# Reviewing a minibinder for ribonuclease VapC

An arginine on a helix of ribonuclease VapC, from unclassified Bacteroidota, offered a binder two things at once: a charged tip for acidic partners and a long stem for nonpolar packing. The starting design, a 67-residue minibinder, met this site mainly through its first and third helices. All structures and outcomes here were computed by a prediction model, and none was measured in a laboratory.

Target sequence: MHLFDSNILIYHLNDALPPGVLGKVERWITEGALISVITRIEVMGYPQAETQRRQASRLLSLFDEVALQGPVVERTIDVRRRHRIRLPDAVIAATALVYGASLITRNRRDFQSIDGLQVIDPFSG

Starting binder: MMDEAKFLLRMAARIRNRRARREFEKEIRRLRRELRKAGGEEAERILDELFRVAYRIKEQAAEEAAQ

The two are predicted to dock like this:
């Protein structure tokens, strides 16, 4: 199970994924992949042309979106108490922990101190 | 911008059931041809249809993973 943060999705929308990375992303989405509602907010929250907005919305529709709900809220609180981490990142990390998912991100350093969290930078191999 | 139909064809290629895979690929290729001729709201409707195929591919992949 894989949870995507916004930076990988933004790379994809900009056609900036190398072929090897693109292959991993395609496989993970096909097998079933998650996003946090925070990721939808981050991806859709930019001012953008209607066609770009529709394209981003279509991409997001390929993921199972996890709401900011009881178990995720409680885990986010715990992560914030234990680590110096921005709230959006804490929600994403907590979501991955609650669902036992590997977090897919370019920002491994932002998450590497969080116990029990598997972090994958697909560019690193 | 990533070519949506190309991305979906690569997803379909991962389906193990040969008949299902071929039907997904055929449908995506048809929609891709239609998309190349379309503009405006017609193109948006075709893209919506493409992503409905993507959802069915994911469902098929989930069924195969459960076997």
């Amino acid at each position: 199970m894989h949870l995507f943060d916004s930076n990988i999705l933004i790379y994809h929308l900009n056609d900036a994924l190398p072929p090897g990375v693109l292959g991993k992303v395609e496989r993970w989405i096909t097998e079933g992949a998650l996003i946090s509602v925070i990721t939808r907010i981050e991806v859709m929250g930019y001012p953008q042309a209607e066609t770009q907005r529709r394209q981003a919305s279509r991409l997001l529709s390929l993921f199972d979106e996890v709401a900011l709900q009881g178990p995720v809220v409680e885990r986010t609180i715990d992560v914030r108490r234990r680590h110096r981490i921005r709230l959006p990142d804490a929600v994403i990390a907590a979501t991955a922990l609650v669902y036992g998912a590997s977090l897919i991100t370019r920002n491994r350093r932002d998450f590497q101190s969080i116990d029990g969290l598997q972090v994958i930078d697909p560019f690193s191999g | 911008m990533m070519d949506e139909a190309k991305f979906l064809l690569r997803m379909a290629a991962r389906i193990r059931n040969r008949r299902a895979r071929r039907e997904f690929e055929k449908e995506i290729r048809r929609l891709r041809r239609e998309l190349r001729k379309a503009g405006g709201e017609e193109a948006e409707r075709i893209l919506d249809e493409l992503f409905r195929v993507a959802y069915r591919i994911k469902e098929q992949a989930a069924e195969e993973a459960a076997q």

Each mutant was compared with the working design, the best one up to that point, and was set aside unless noted.

## R10F

Binder Arg10, in helix 1, formed a salt bridge with target Glu26. According to the model, R10F likely diminished binding greatly. The mutant could not be placed reliably, perhaps because phenylalanine offered that acidic side chain no polar partner.

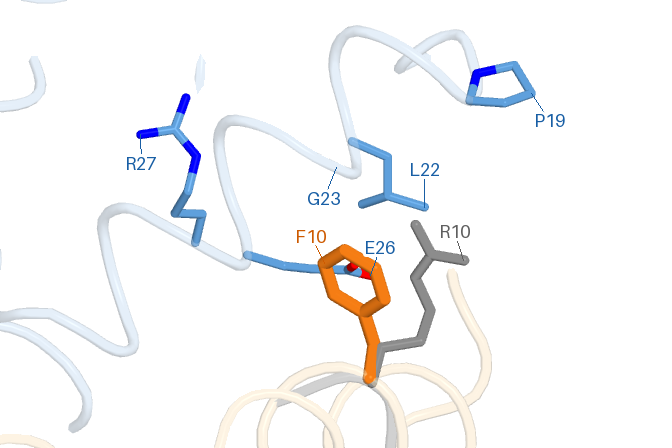
R10F overlaid on the earlier pose, with the old side chain gray, the new one orange, and target residues including Leu22, Glu26 and Arg27 blue. Only one of the repeated predictions is pictured each time, with dashes for its possible hydrogen bonds; the text counts only contacts that most of the models share.

## F51Y

Binder Phe51, in helix 3, lay against target Arg58 and Leu62. With F51Y, the predicted hold tightened greatly, and this mutant became the working design. Tyrosine kept both partners, while binder Met2 gained target Leu13 and binder Phe7 gained target Leu59. A polar tip may suit this partly charged patch, although no new hydrogen bond from the tyrosine explained the gain.

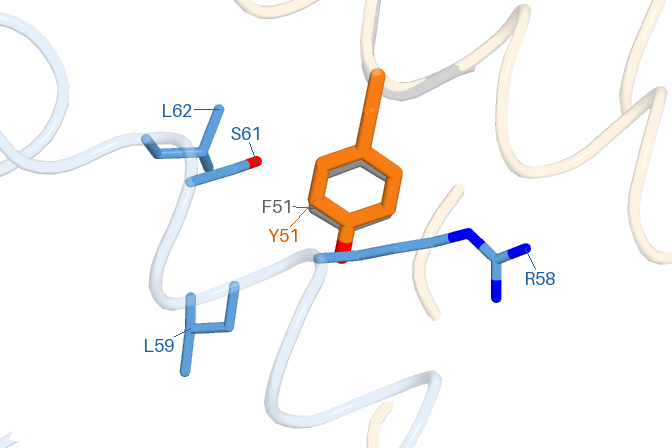
F51Y beside target Arg58, Leu59, Ser61 and Leu62.

## E4L and Y51E

Binder Glu4, in helix 1, hydrogen-bonded to target Gln55, and Tyr51 rested on target Arg58 and Leu62. With E4L and Y51E present, modelled binding appeared diminished. The binder shifted, bringing Leu4 onto target Arg58 and Leu62 and letting Glu51 hydrogen-bond to target Ser57. Binder Met2 lost its backbone hydrogen bonds, which may have outweighed the new contacts.

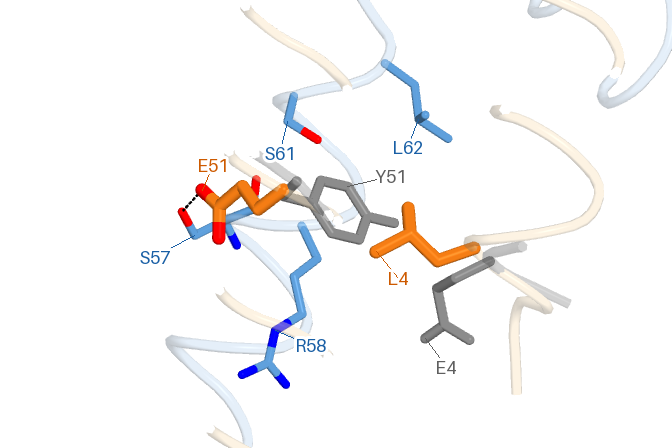
E4L and Y51E near target Ser57, Arg58, Ser61 and Leu62.

## M1A

Met1, in the binder's N-terminal loop, only grazed target Leu13, Asn14, Asp15 and Gln55. M1A made for a worse predicted binder. Alanine just reached target Asp15, and its neighbour Met2 came away from target Leu13, suggesting that Met1 helped position the loop.

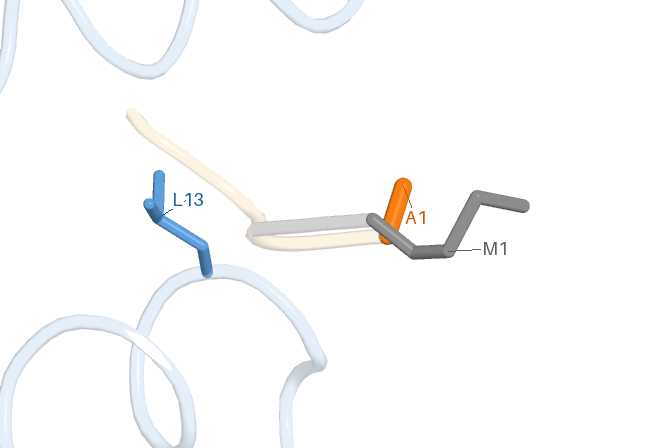
M1A near target Leu13.

## Y51Q

The ring of binder Tyr51 covered target Arg58 and Leu62. Compared with the working design, Y51Q was predicted to be about equivalent, and tyrosine stayed. Glutamine leaned on target Arg58 and hydrogen-bonded to its backbone and to target Ser61, plausibly compensating for the lost ring.

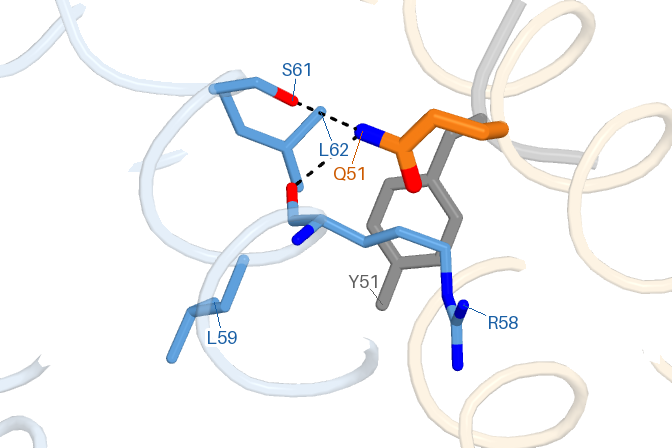
Y51Q beside target Arg58, Leu59, Ser61 and Leu62.

## M2R

Binder Met2 nestled among target His12, Leu13 and Gln55, with backbone hydrogen bonds to the last two. The model indicated that M2R likely diminished binding. Arginine hydrogen-bonded to target His12 and touched Asp15 but left Leu13 and Gln55. Its charged end probably fitted poorly where nonpolar methionine had sat.

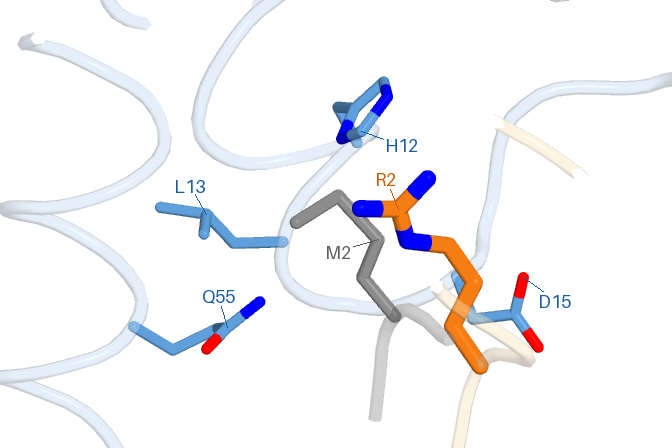
M2R among target His12, Leu13, Asp15 and Gln55.

## E4Q and Y51S

Binder Glu4 bonded to target Gln55, while Tyr51 spanned target Arg58 and Leu62. With E4Q and Y51S, the computed hold loosened sharply. The binder moved, both new side chains merely skimmed the target, and binder Met2 lost its backbone bonds. Serine may have been too short to replace the ring, though neither mutation was tested alone.

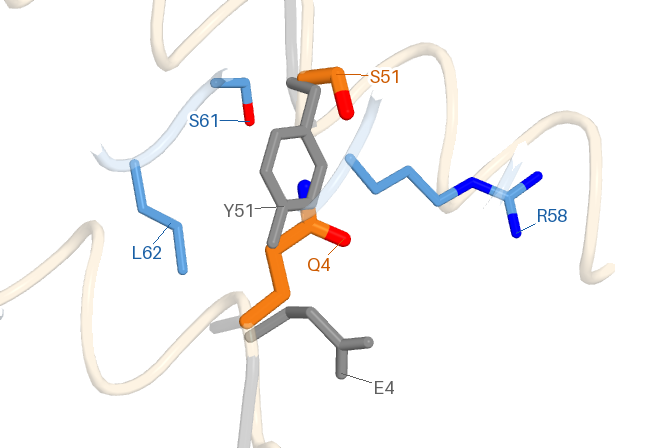
E4Q and Y51S near target Arg58, Ser61 and Leu62.

## F7I

Binder Phe7, in helix 1, contacted target Glu26, Ile29, Leu59 and Leu62. In the presence of F7I, predicted binding appeared greatly diminished. Isoleucine met only target Thr30 and Leu62 in a shifted pose that also displaced binder Met2. A shorter, branched side chain apparently could not span this largely hydrophobic surface as the flat ring had.

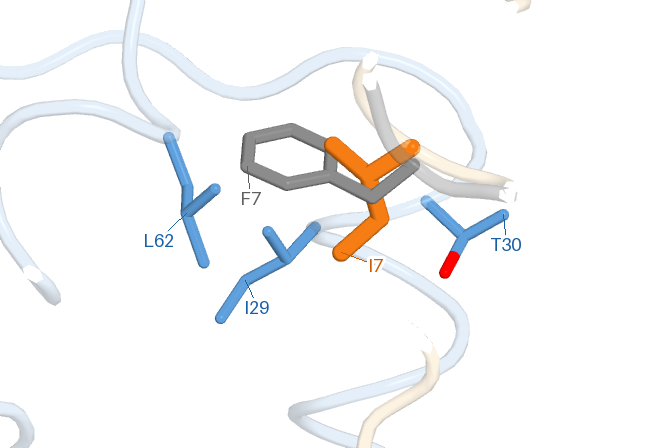
F7I beside target Ile29, Thr30 and Leu62.

## R10K and E44Q

Binder Arg10 and Glu44, the latter in helix 3, formed salt bridges with target Glu26 and Arg58, respectively. Together, R10K and E44Q made for a worse binder in the model. Lys10 still touched target Glu26 and Gln44 hydrogen-bonded to target Arg58, but both bridges disappeared. Binder Phe7 also lost target Leu59 and Leu62, so either charge pairing or packing could have mattered.

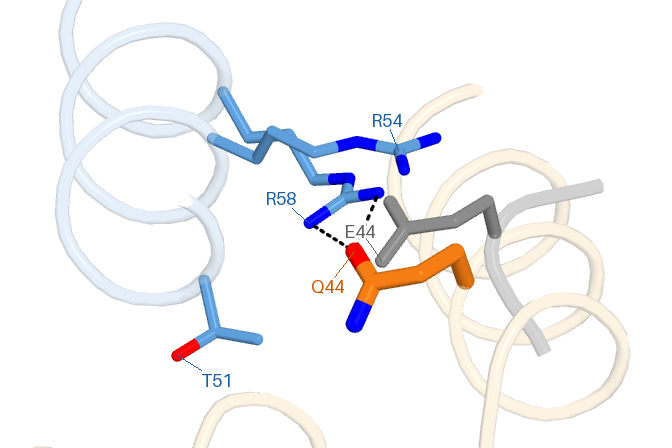
E44Q near target Thr51, Arg54 and Arg58.

## R10K and Y51E

Binder Arg10 paired with target Glu26, and Tyr51 sat on target Arg58 and Leu62. Against the working design, R10K with Y51E was computed to be worse. Binder Lys10 moved to target Thr30, and Glu51 left target Leu62 and bonded to Ser57. Both mutants containing Y51E shifted similarly, hinting that the glutamate drew the binder out of position.

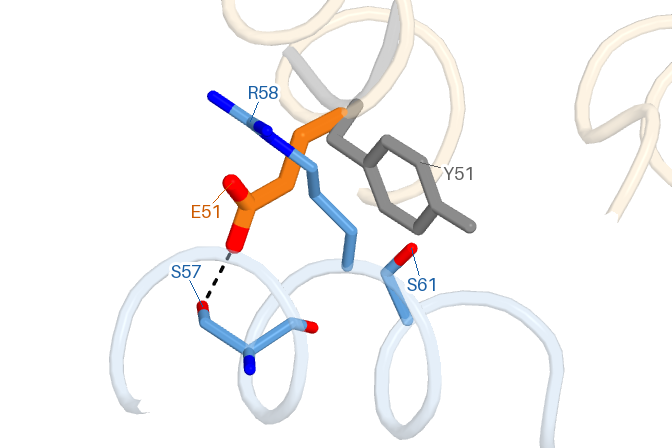
Y51E beside target Ser57, Arg58 and Ser61.

## M2E

Met2 tied the binder's N-terminal loop to target His12, Leu13 and Gln55. By the model's account, M2E likely weakened binding severely. Glutamate only brushed target Asp15, and binder Phe7 lost target Ile29 and Leu59. The cost of burying a charge, along with repulsion from that aspartate, was a plausible cause.

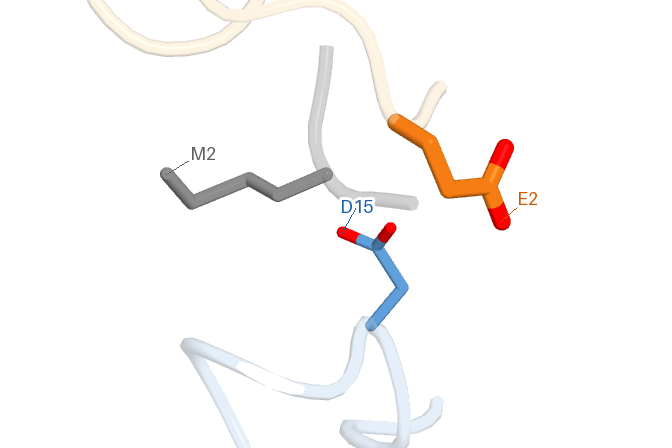
M2E near target Asp15.

## M2L

Binder Met2 combined packing on target His12, Leu13 and Gln55 with two backbone hydrogen bonds. With M2L, the predicted grip loosened. Leucine kept target His12 and Gln55 but lost Leu13 and both bonds. Hydrophobicity alone seemed insufficient, and methionine's flexible, unbranched shape probably helped seat the backbone.

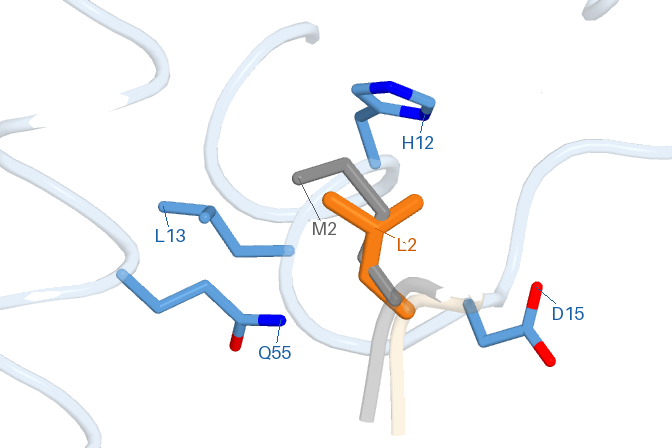
M2L among target His12, Leu13, Asp15 and Gln55.

## Y51Q and A54S

Binder Tyr51 lay on target Arg58 and Leu62, and Ala54, a helical turn away, lightly touched the same leucine. With Y51Q and A54S present, computed binding appeared much diminished, and no reliable pose emerged. Because Y51Q alone was tolerated, the result pointed to A54S or the combination, perhaps because a hydroxyl was unwelcome beside the leucine.

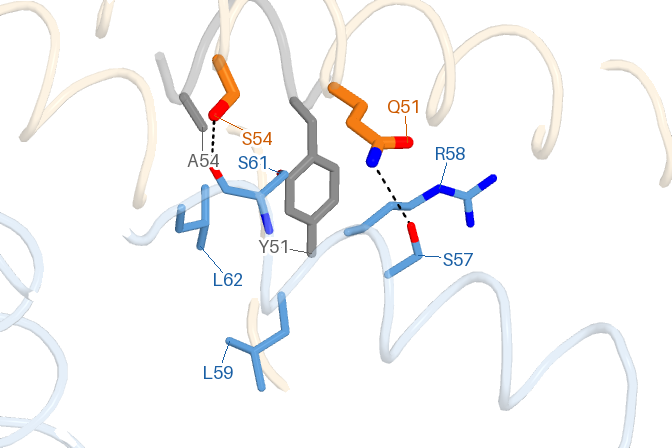
Y51Q and A54S near target Arg58, Ser61 and Leu62.

## R10H

Binder Arg10 reached target Glu26 through packing and a salt bridge. R10H made for a better predicted binder and joined the working design. Histidine stayed against target Glu26 and hydrogen-bonded to it. Set beside R10F, this suggested that a ring was acceptable if it could donate a hydrogen bond, though the contacts did not explain the advantage over arginine.

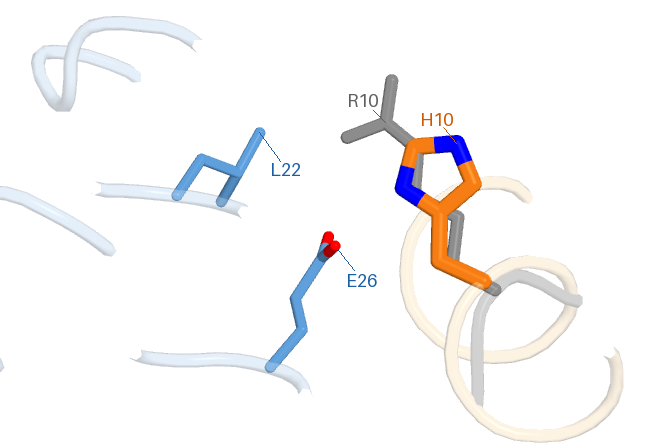
R10H beside target Leu22 and Glu26.

## D48E and Y55K

In binder helix 3, Asp48 formed a salt bridge with target Arg58, and Tyr55 scarcely reached target Leu62. Relative to the working design, D48E with Y55K was predicted to be better, and both were carried forward. Glu48 had no lasting target contact, Lys55 rested on target Ser61, and binder Glu4 gained a salt bridge to target Arg58. That rearrangement may have helped, but neither mutation could be credited alone.

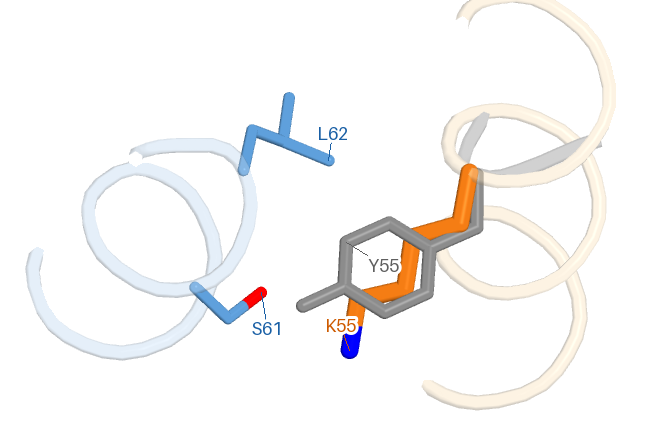
Y55K beside target Ser61 and Leu62.

## H10R

Binder His10 hydrogen-bonded to target Glu26. From the model's results, the reversal H10R likely had little effect on binding, so histidine remained. Arginine restored the salt bridge, and in this background either polar partner seemed adequate.

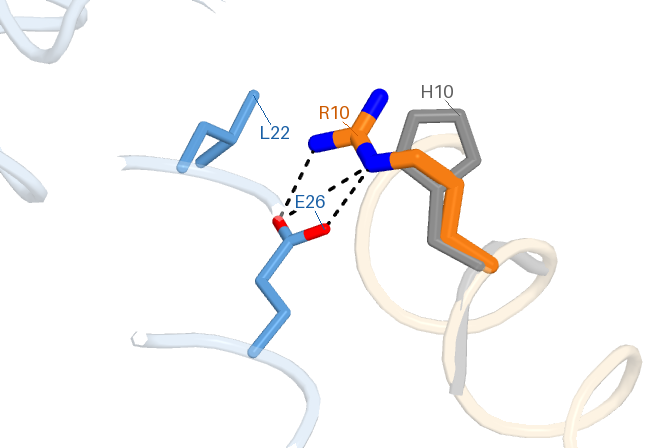
H10R beside target Leu22 and Glu26.

## K58M and A62L

In binder helix 3, Lys58 lay against target Thr30 and Leu62 and hydrogen-bonded to the latter's backbone, while Ala62 had no consistent target contact. With K58M and A62L, the expected hold loosened greatly. The model found no dependable pose, so contacts could not explain the loss.

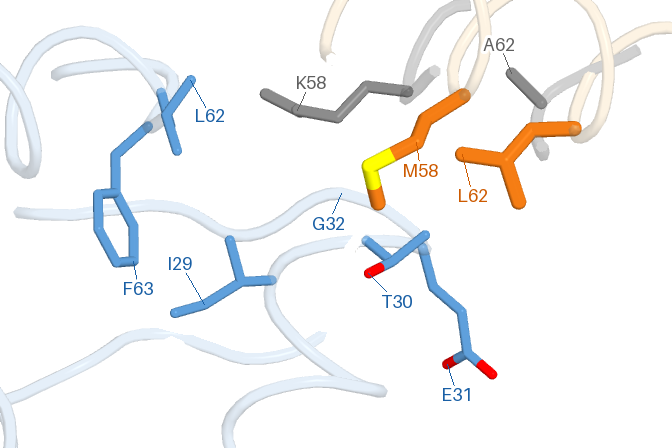
K58M and A62L overlaid on the earlier pose near target Thr30, Gly32, Leu62 and Phe63.

## K58M

The amino group of binder Lys58 bonded to the backbone of target Leu62. In the presence of K58M alone, modelled binding appeared diminished. Methionine contacted target Ile29, Thr30 and Leu62, but this packing apparently could not replace the hydrogen bond, and binder Met2 also lost target Leu13. The double mutant's larger loss suggested an added penalty from A62L.

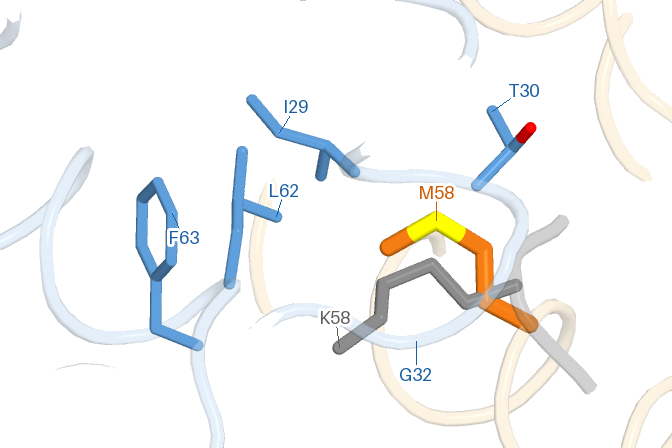
K58M near target Ile29, Thr30 and Leu62.

## M2F and K55N

Binder Met2 sat among target His12, Leu13 and Gln55, and Lys55 touched target Ser61. M2F with K55N made for a far worse predicted binder. Phe2 kept methionine's packing partners and added target Asp15 but lost the backbone bond to target Leu13, while Asn55 only grazed target Ser61 and Leu62. The bulky ring may have unseated the loop, though the two effects were not separated.

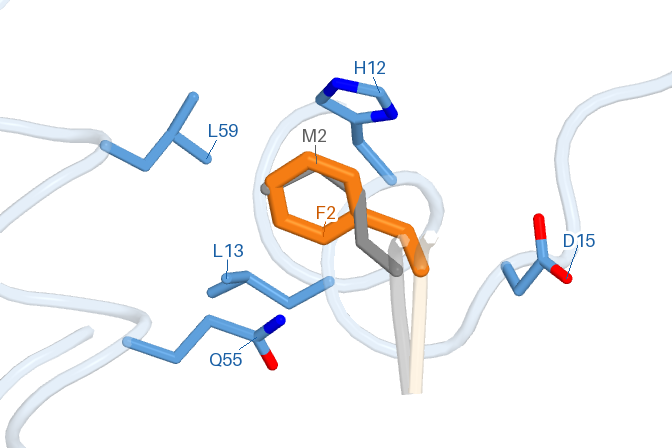
M2F among target His12, Leu13, Asp15, Gln55 and Leu59.

## The resulting design

The best design carried R10H, D48E, F51Y and Y55K. It had a confidently modelled interface and was predicted to bind far better than the starting design.

Final binder: MMDEAKFLLHMAARIRNRRARREFEKEIRRLRRELRKAGGEEAERILEELYRVAKRIKEQAAEEAAQ

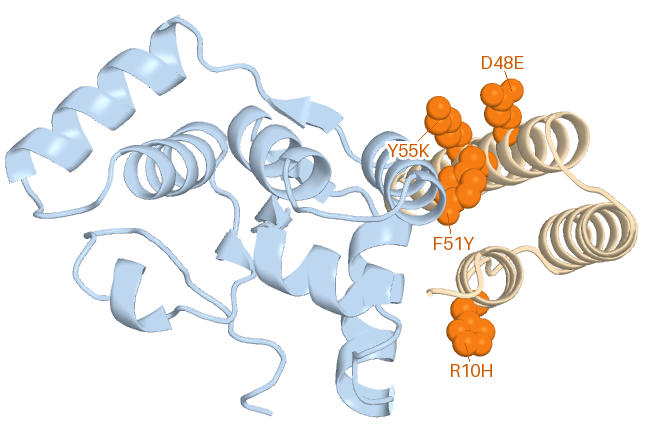
The final complex, with the target pale blue, the binder pale orange and the mutated side chains as orange spheres.

## What VapC wants from a binder

The predictions favored a close nonpolar fit secured by hydrogen bonds. Binder position 2 did best as methionine, seated against target His12, Leu13 and Gln55 with Met1 beside it. Position 7 preferred phenylalanine to isoleucine across target Ile29, Leu59 and Leu62. Position 51 suited a sizeable, neutral side chain with a polar tip, tyrosine or glutamine, against target Arg58.

Around that core, the predictions favored binder histidine or arginine at 10 facing target Glu26, and lysine at 58 reaching the backbone of target Leu62. Binder glutamates at 4 and 44 paired with target Arg58, but the evidence for them, as for Glu48 and Lys55, came only from double mutants.

The changes to avoid, by these predictions, were charged or branched residues at binder position 2, phenylalanine at 10 and methionine at 58. With less certainty, so were glutamate or serine at 51, serine at 54 and leucine at 62. Every mutant seen to lose the backbone bond between binder position 2 and target Leu13 was predicted to bind worse, even when the mutation lay elsewhere.